Designing a nanobody against a HIT domain-containing protein

The target is a eukaryotic HIT domain-containing protein, with the sequence: MAGDPNEKTIFDKIVSGEMPSHKVYEDERVLAFKDVNPKAPTHILIIPKNKDGLSQLRLAQAPQHVELLGHLMCAIAKIAHEQNLGDYRIVINDGPGAGQSVYHLHAHLLAGRPLGWPPG

The starting nanobody, numbered sequentially along its chain, is: QVQLQESGGGLVQAGGSLRLSCAKSGRSFDNLVMGWFRQAPGKEREFVAAIFGFDDDTNYADSVKGRFTILRDKGMNTAYLQMNSLEPEDTAVYYCAAILLLFVDGGEDVFWGQGTQVTVSS

The predicted pose of the binder on its target:
């Protein structure tokens, strides 16, 4: 079902330390960790630590979420550079028809192999 | 299903060491995370340590970093928790856990052992 912005997910448990993760980057606003079922040689998830109501991207509003979303994109670029990923793709799924299953905004960072087109 | 059997708990004096073992049997999963949690009287169960099966990376609670080490024995399905420099605050029931992080389903499945008591006297 569409995600309740206030419902706790596995990603909230990872941010709090209640559940473990293989962390690759962290700052005051975002956390990045490896996906446990990777779909590419590099498959990193990047999430806001405080989702600020963003269970899905469709809930984003200016100006409330502009700074967070900008920070998220810049963090992704920083991770890609630090990890020497070269070419990569970023995917944000919105809703079950696009394959979203955790209702805490997250970007998939995929790299390390040629990626198909179309992407789905 | 996954079945877990802990051993190695007991009574130890402060500053001492114990090694907990957890034997896993039943269904195998390629991406299973093995870990340890603990529950002190009157407190919620808390994460202690985990080891990721796919790359042997480890993750520790801040309260145990530098004192506890998680290890596993590939092919024998056993996880170990080496606990050094034990303090009375480490007194708890220690639970082995096998964790499936189910990002596809938005949650997790955790298979728990029965627990083993660790008591650290001053």

Every structure and binding effect described here is a computational prediction, not a measurement.

1. What happens when the nanobody's alanine 50 changes to valine, aspartate 55 to isoleucine and glycine 106 to asparagine? Result: A large predicted loss, with no reliable binding pose. In CDR2, Ala50 rests on the target's Pro20, while Asp55 hydrogen-bonds to target His22 and pairs with Lys34. Isoleucine can make neither polar bond, a plausible cost, though the other substitutions may contribute. The starting design remains the incumbent, the best so far.

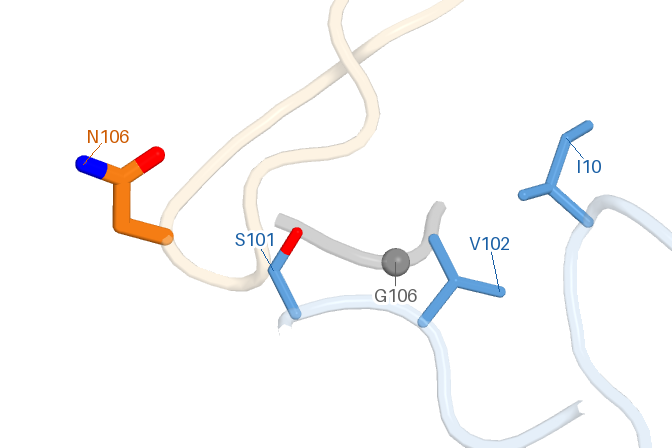
Binder glycine 106 to asparagine, overlaid on the earlier pose near target Ile10, Ser101 and Val102, with the old residue gray, the new orange and the target blue. Each close-up shows one of several predicted models, with close polar atoms joined by dashes; the description keeps to bonds found in a majority of the models.

2. How does the binder fare with leucine 101 to glutamine and aspartate 105 to arginine, both in CDR3? Result: It ranks far lower. Leu101 lies against the target's Ile10 and Val36, and Asp105 only grazes target Ser101. The mutant cannot be placed with confidence, so contacts offer no explanation.

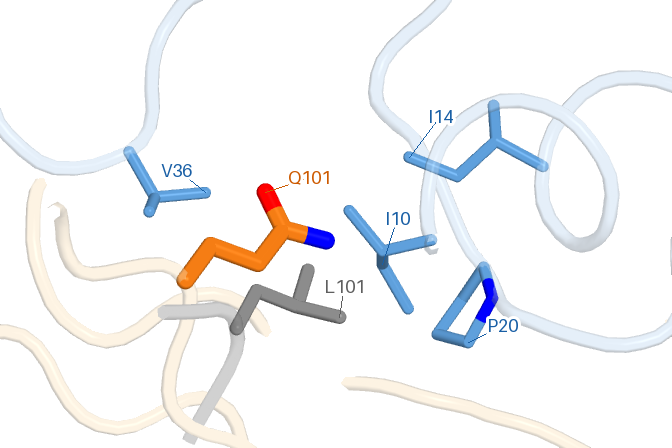
Binder leucine 101 to glutamine, with target Ile10, Ile14, Pro20 and Val36.

3. What about aspartate 57 to glycine in CDR2, with phenylalanine 103 to tyrosine in CDR3? Result: Predicted affinity rises, and this mutant becomes the incumbent. Gly57 gives up a hydrogen bond to the target's His22. Tyr103 keeps an aromatic ring against the hydrophobic target residues Ile10, Phe11, Val36 and Leu45, trading Ile14, Phe33 and Asp35 for Val102. The binder's Phe52 also reaches target Val36. Better seating may explain the gain, but neither substitution is tested alone.

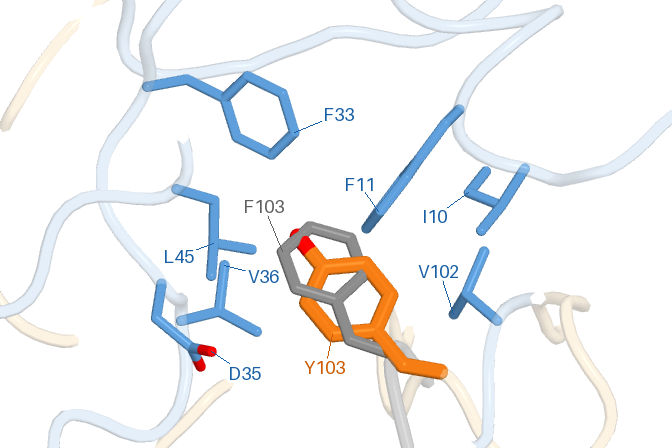
Binder phenylalanine 103 to tyrosine, among target Ile10, Phe11, Phe33, Asp35, Val36, Leu45 and Val102.

4. What follows from phenylalanine 54 to methionine, asparagine 59 to isoleucine and aspartate 105 to tryptophan? Result: Predicted affinity falls sharply, and no dependable pose emerges. In the incumbent's CDR2, Phe54 covers the target's Lys34, Val36 and Pro38, and Asn59 hydrogen-bonds to the backbone of target Ser21. Methionine lacks the flat ring and isoleucine the amide, so either could matter, as could the added bulk at 105.

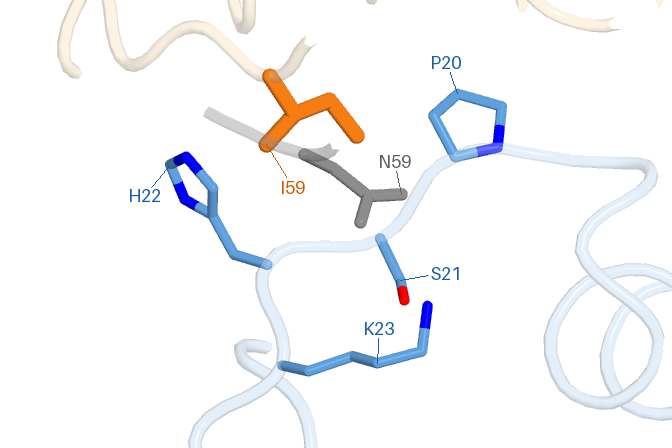
Binder asparagine 59 to isoleucine, beside target Pro20, Ser21, His22 and Lys23.

5. Where do glycine 57 to proline, leucine 102 to asparagine and valine 110 to leucine leave the design? Result: Far behind in the prediction, without a trustworthy pose. The original residues contribute little contact: Gly57 brushes the target's His22, Val110 brushes target Met19, and Leu102 has no stable partner. Proline may distort CDR2 where glycine allows flexibility, but that is conjecture.

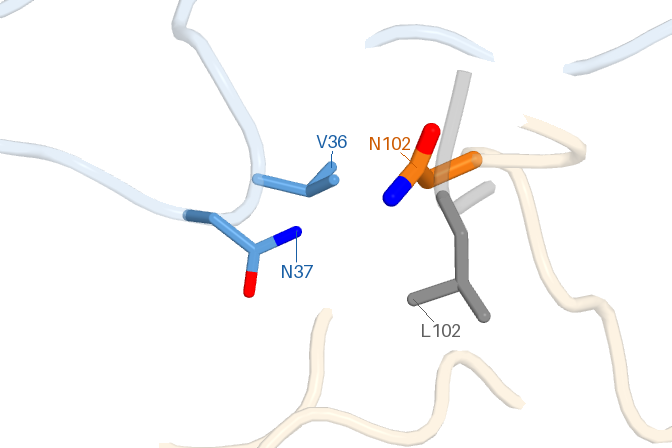
Binder leucine 102 to asparagine, overlaid on the earlier pose near target Val36 and Asn37.

6. What if CDR3 takes leucine 101 to glutamine, valine 104 to glutamate and aspartate 105 to arginine? Result: A predicted gain, and all three are carried forward. Gln101 gives up the target's Ile10 but stays against Val36, and its amide hydrogen-bonds to the backbone of target Pro20, which leucine's side chain cannot do. Glu104 and Arg105 only skim target Ser101. Two of these substitutions also appear in mutant 2, so their effect seems to depend on Glu104, on the Gly57 and Tyr103 background, or on both.

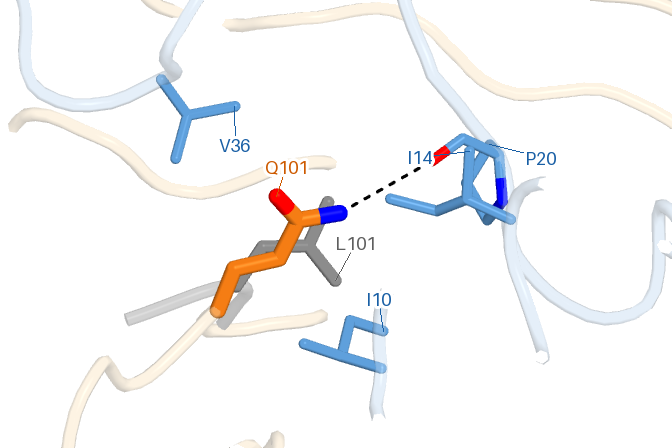
Binder leucine 101 to glutamine, shown with target Ile10, Ile14, Pro20 and Val36.

7. How does CDR2 respond to phenylalanine 52 to aspartate and asparagine 59 to glutamate? Result: The mutant ranks much lower, and its pose is unresolved. Phe52 spans the target's Pro20, Ser21, His22 and Val36, with the binder's Asn59 bonded to that same Ser21's backbone. Two negative charges probably suit this surface poorly, since they are costly to shield from water and replace a broad hydrophobic ring and a hydrogen-bond donor.

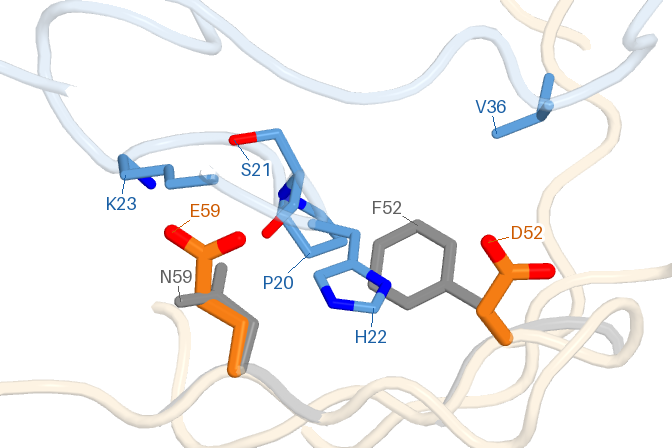
Binder phenylalanine 52 to aspartate and asparagine 59 to glutamate, overlaid on the earlier pose by target Pro20, Ser21, His22, Lys23 and Val36.

8. What comes of leucine 102 to aspartate and glycine 107 to threonine in CDR3? Result: The pair comes out ahead in the prediction and gives a new incumbent. Asp102 lightly touches the target's Asn37, and Thr107, like glycine before it, only grazes target Ile10. These contacts do not explain the gain. Removing an unpartnered hydrophobic side chain or stiffening the loop might help.

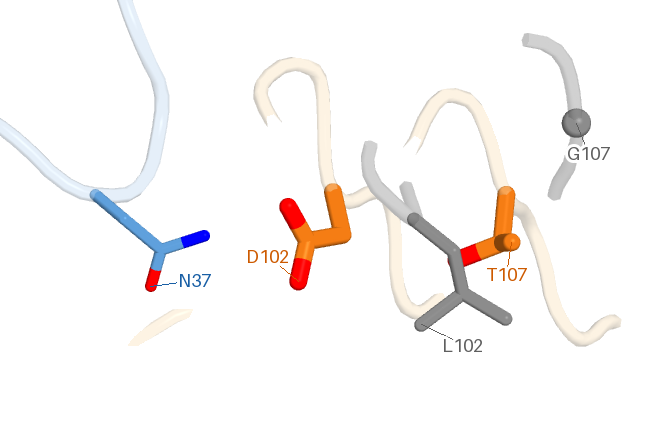
Binder glycine 107 to threonine and leucine 102 to aspartate, with target Asn37.

9. What is the effect of valine 33 to methionine in CDR1 and phenylalanine 52 to glutamine in CDR2? Result: Predicted affinity decreases. The longer Met33 settles against the target's Pro20, but Gln52 leaves that proline and makes only glancing contact with target Ser21, His22 and Val36. The binder's Asn59 also loses its packing against Ser21. The missing ring likely costs more than methionine supplies.

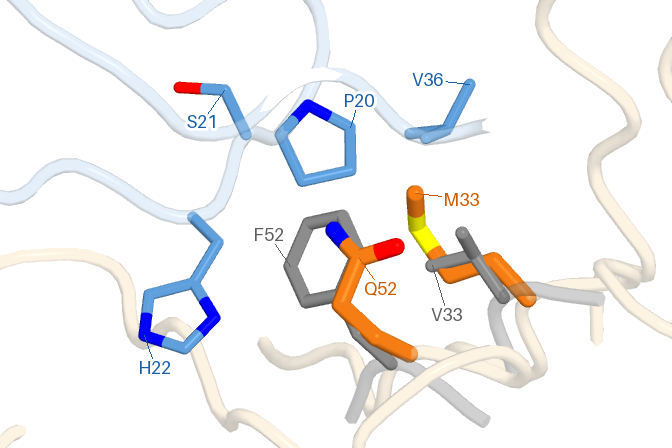
Binder phenylalanine 52 to glutamine and valine 33 to methionine, with target Pro20, Ser21, His22 and Val36.

10. How do alanine 50 to valine and glutamate 108 to phenylalanine compare with the incumbent? Result: They bring a predicted loss. In CDR3, Phe108 lies against the target's Ile10, Lys13 and Met19, forfeiting glutamate's salt bridge to Lys13. Val50 still meets target Pro20, but the binder's Phe47 and Asn59 lose it. Binder Phe52 leaves target Val36, while binder Phe54 picks up target Asp35. The branched valine may push its neighbours off the proline, though its effect is not isolated.

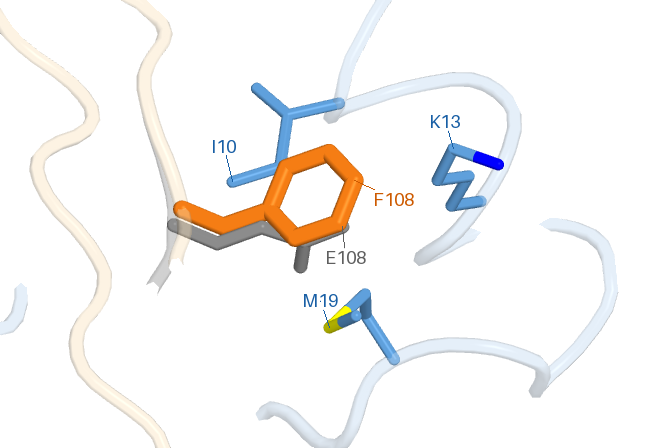
Binder glutamate 108 to phenylalanine, beside target Ile10, Lys13 and Met19.

11. What happens with phenylalanine 52 to asparagine and tyrosine 103 to tryptophan? Result: Predicted affinity falls steeply, and no convincing pose is found. The incumbent's Tyr103 nestles among the target's Ile10, Phe11, Ile14, Phe33, Asp35, Val36 and Leu45, where helix, strands and loop meet. Tryptophan may be too large there, but the loss of the binder's Phe52 ring could also account for the outcome.

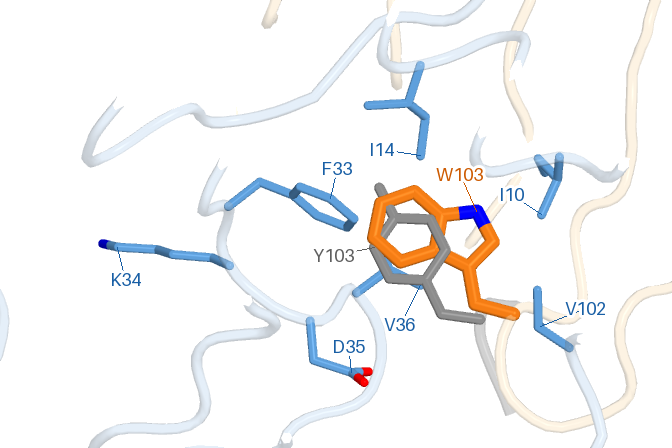
Binder tyrosine 103 to tryptophan, among target Ile10, Ile14, Phe33, Lys34, Asp35, Val36 and Val102.

12. What do glutamate 104 to serine and glutamate 108 to isoleucine do? Result: Predicted affinity is about level, and the incumbent stays. By now Glu104 pairs with the target's Lys39, as Glu108 does with target Lys13, and both salt bridges disappear. Ser104 keeps the backbone hydrogen bond to target Ser101, while Ile108 holds target Met19 and adds Ile10. Either the bridges contribute little, as is common for exposed ones, or the new packing compensates.

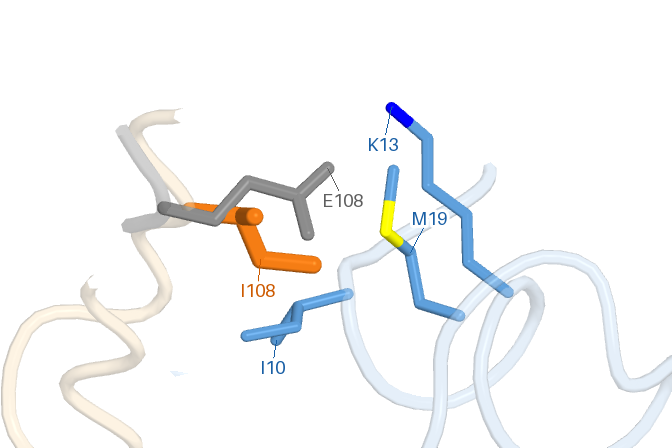
Binder glutamate 108 to isoleucine, beside target Ile10, Lys13 and Met19.

13. How does the design fare with alanine 50 to proline and phenylalanine 54 to glycine? Result: A large predicted loss. Pro50 loses the target's Pro20, and Gly54 has no side chain to cover target Lys34, Val36 and Pro38. The binder's Asn31 and Asp55 also lose their hydrogen bonds to target Asn37 and His22, and binder Asn59 slips off Pro20. This spread suggests that CDR2 as a whole sits less well.

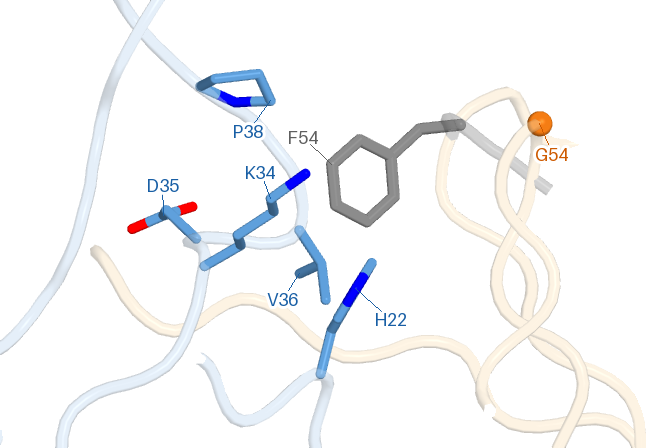
Binder phenylalanine 54 to glycine, with target His22, Lys34, Asp35, Val36 and Pro38.

14. What about phenylalanine 52 to methionine, arginine 105 to tyrosine and valine 110 to alanine? Result: The mutant comes out far behind in the prediction. Met52 retains only the target's Ser21, losing Pro20, His22 and Val36. Tyr105 gains packing against target Ser101, Ala110 loses a faint contact with target Met19, and the binder's Asn31 switches its hydrogen bond from target Asn37 to the Val36 backbone. Hydrophobicity alone seems insufficient at 52, where a flat ring covers more surface.

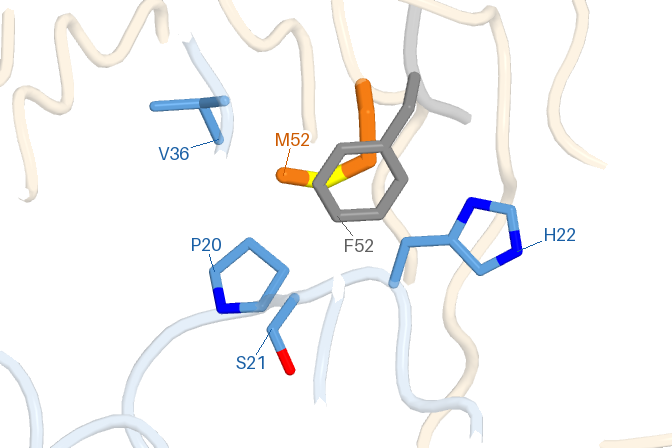
Binder phenylalanine 52 to methionine, with target Pro20, Ser21, His22 and Val36.

15. What follows from phenylalanine 54 to serine, glycine 57 to serine and glutamine 101 to leucine? Result: Predicted affinity decreases. Ser57 gains a hydrogen bond to the target's His22, but Ser54 has no lasting contact. Leu101 touches target Val36 and lacks the hydrogen bonds that Gln101 makes to target Pro20 and, through its own backbone, Asn37. The binder's Asp55 loses its salt bridge to target Lys34, and binder Asn59 its packing against target Ser21. One new bond apparently cannot offset these losses.

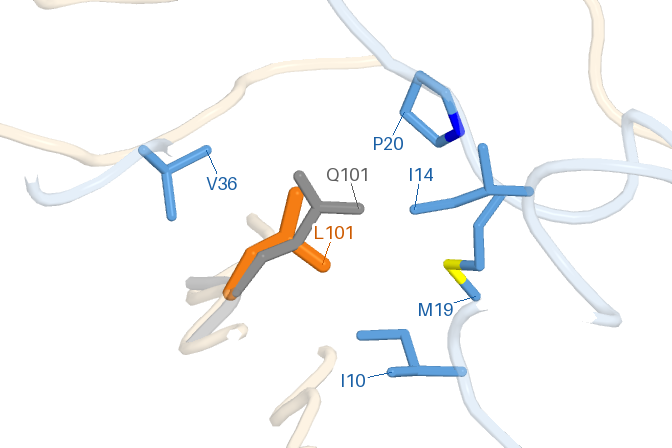
Binder glutamine 101 to leucine, with target Ile10, Ile14, Met19, Pro20 and Val36.

The best design is mutant 8, which carries Gly57, Gln101, Asp102, Tyr103, Glu104, Arg105 and Thr107. It ranks far higher than the start in the prediction, and its interface is modelled with confidence. Its sequence is: QVQLQESGGGLVQAGGSLRLSCAKSGRSFDNLVMGWFRQAPGKEREFVAAIFGFDDGTNYADSVKGRFTILRDKGMNTAYLQMNSLEPEDTAVYYCAAILQDYERGTEDVFWGQGTQVTVSS

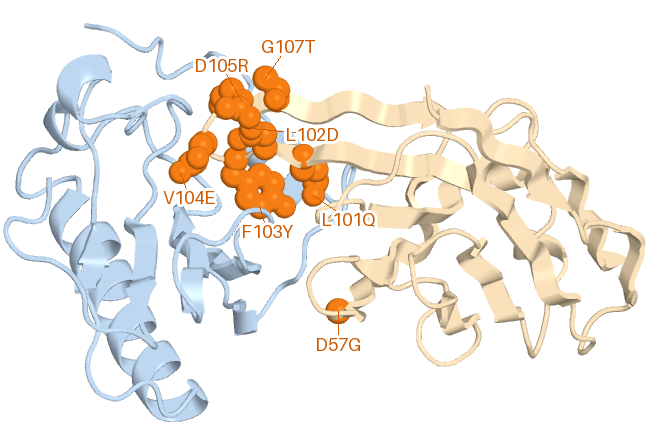
The final complex, with the target pale blue, the binder pale orange and the side chains that differ from the start as orange spheres.

The predictions favor three aromatic anchors on the binder: Tyr103 in the hydrophobic site around the target's Ile10, Phe11 and Leu45, Phe52 across target Pro20 to His22, and Phe54 over target Lys34, Val36 and Pro38. They also favor a small Ala50, letting the binder's Phe47 and Ile99 share target Pro20. Polar binder side chains complete the fit: Gln101 and Asn59 bond to the backbone of target Pro20 and Ser21, Asp55 to target His22 and Lys34, and Asn31 to target Asn37. The salt bridges from binder positions 104 and 108 appear replaceable.

Every mutant that replaces Phe52, Phe54, Ala50 or Asn59 ranks lower, as do those with proline in CDR2 or tryptophan at 103. The predictions favor avoiding these changes, although each is tested only alongside other substitutions.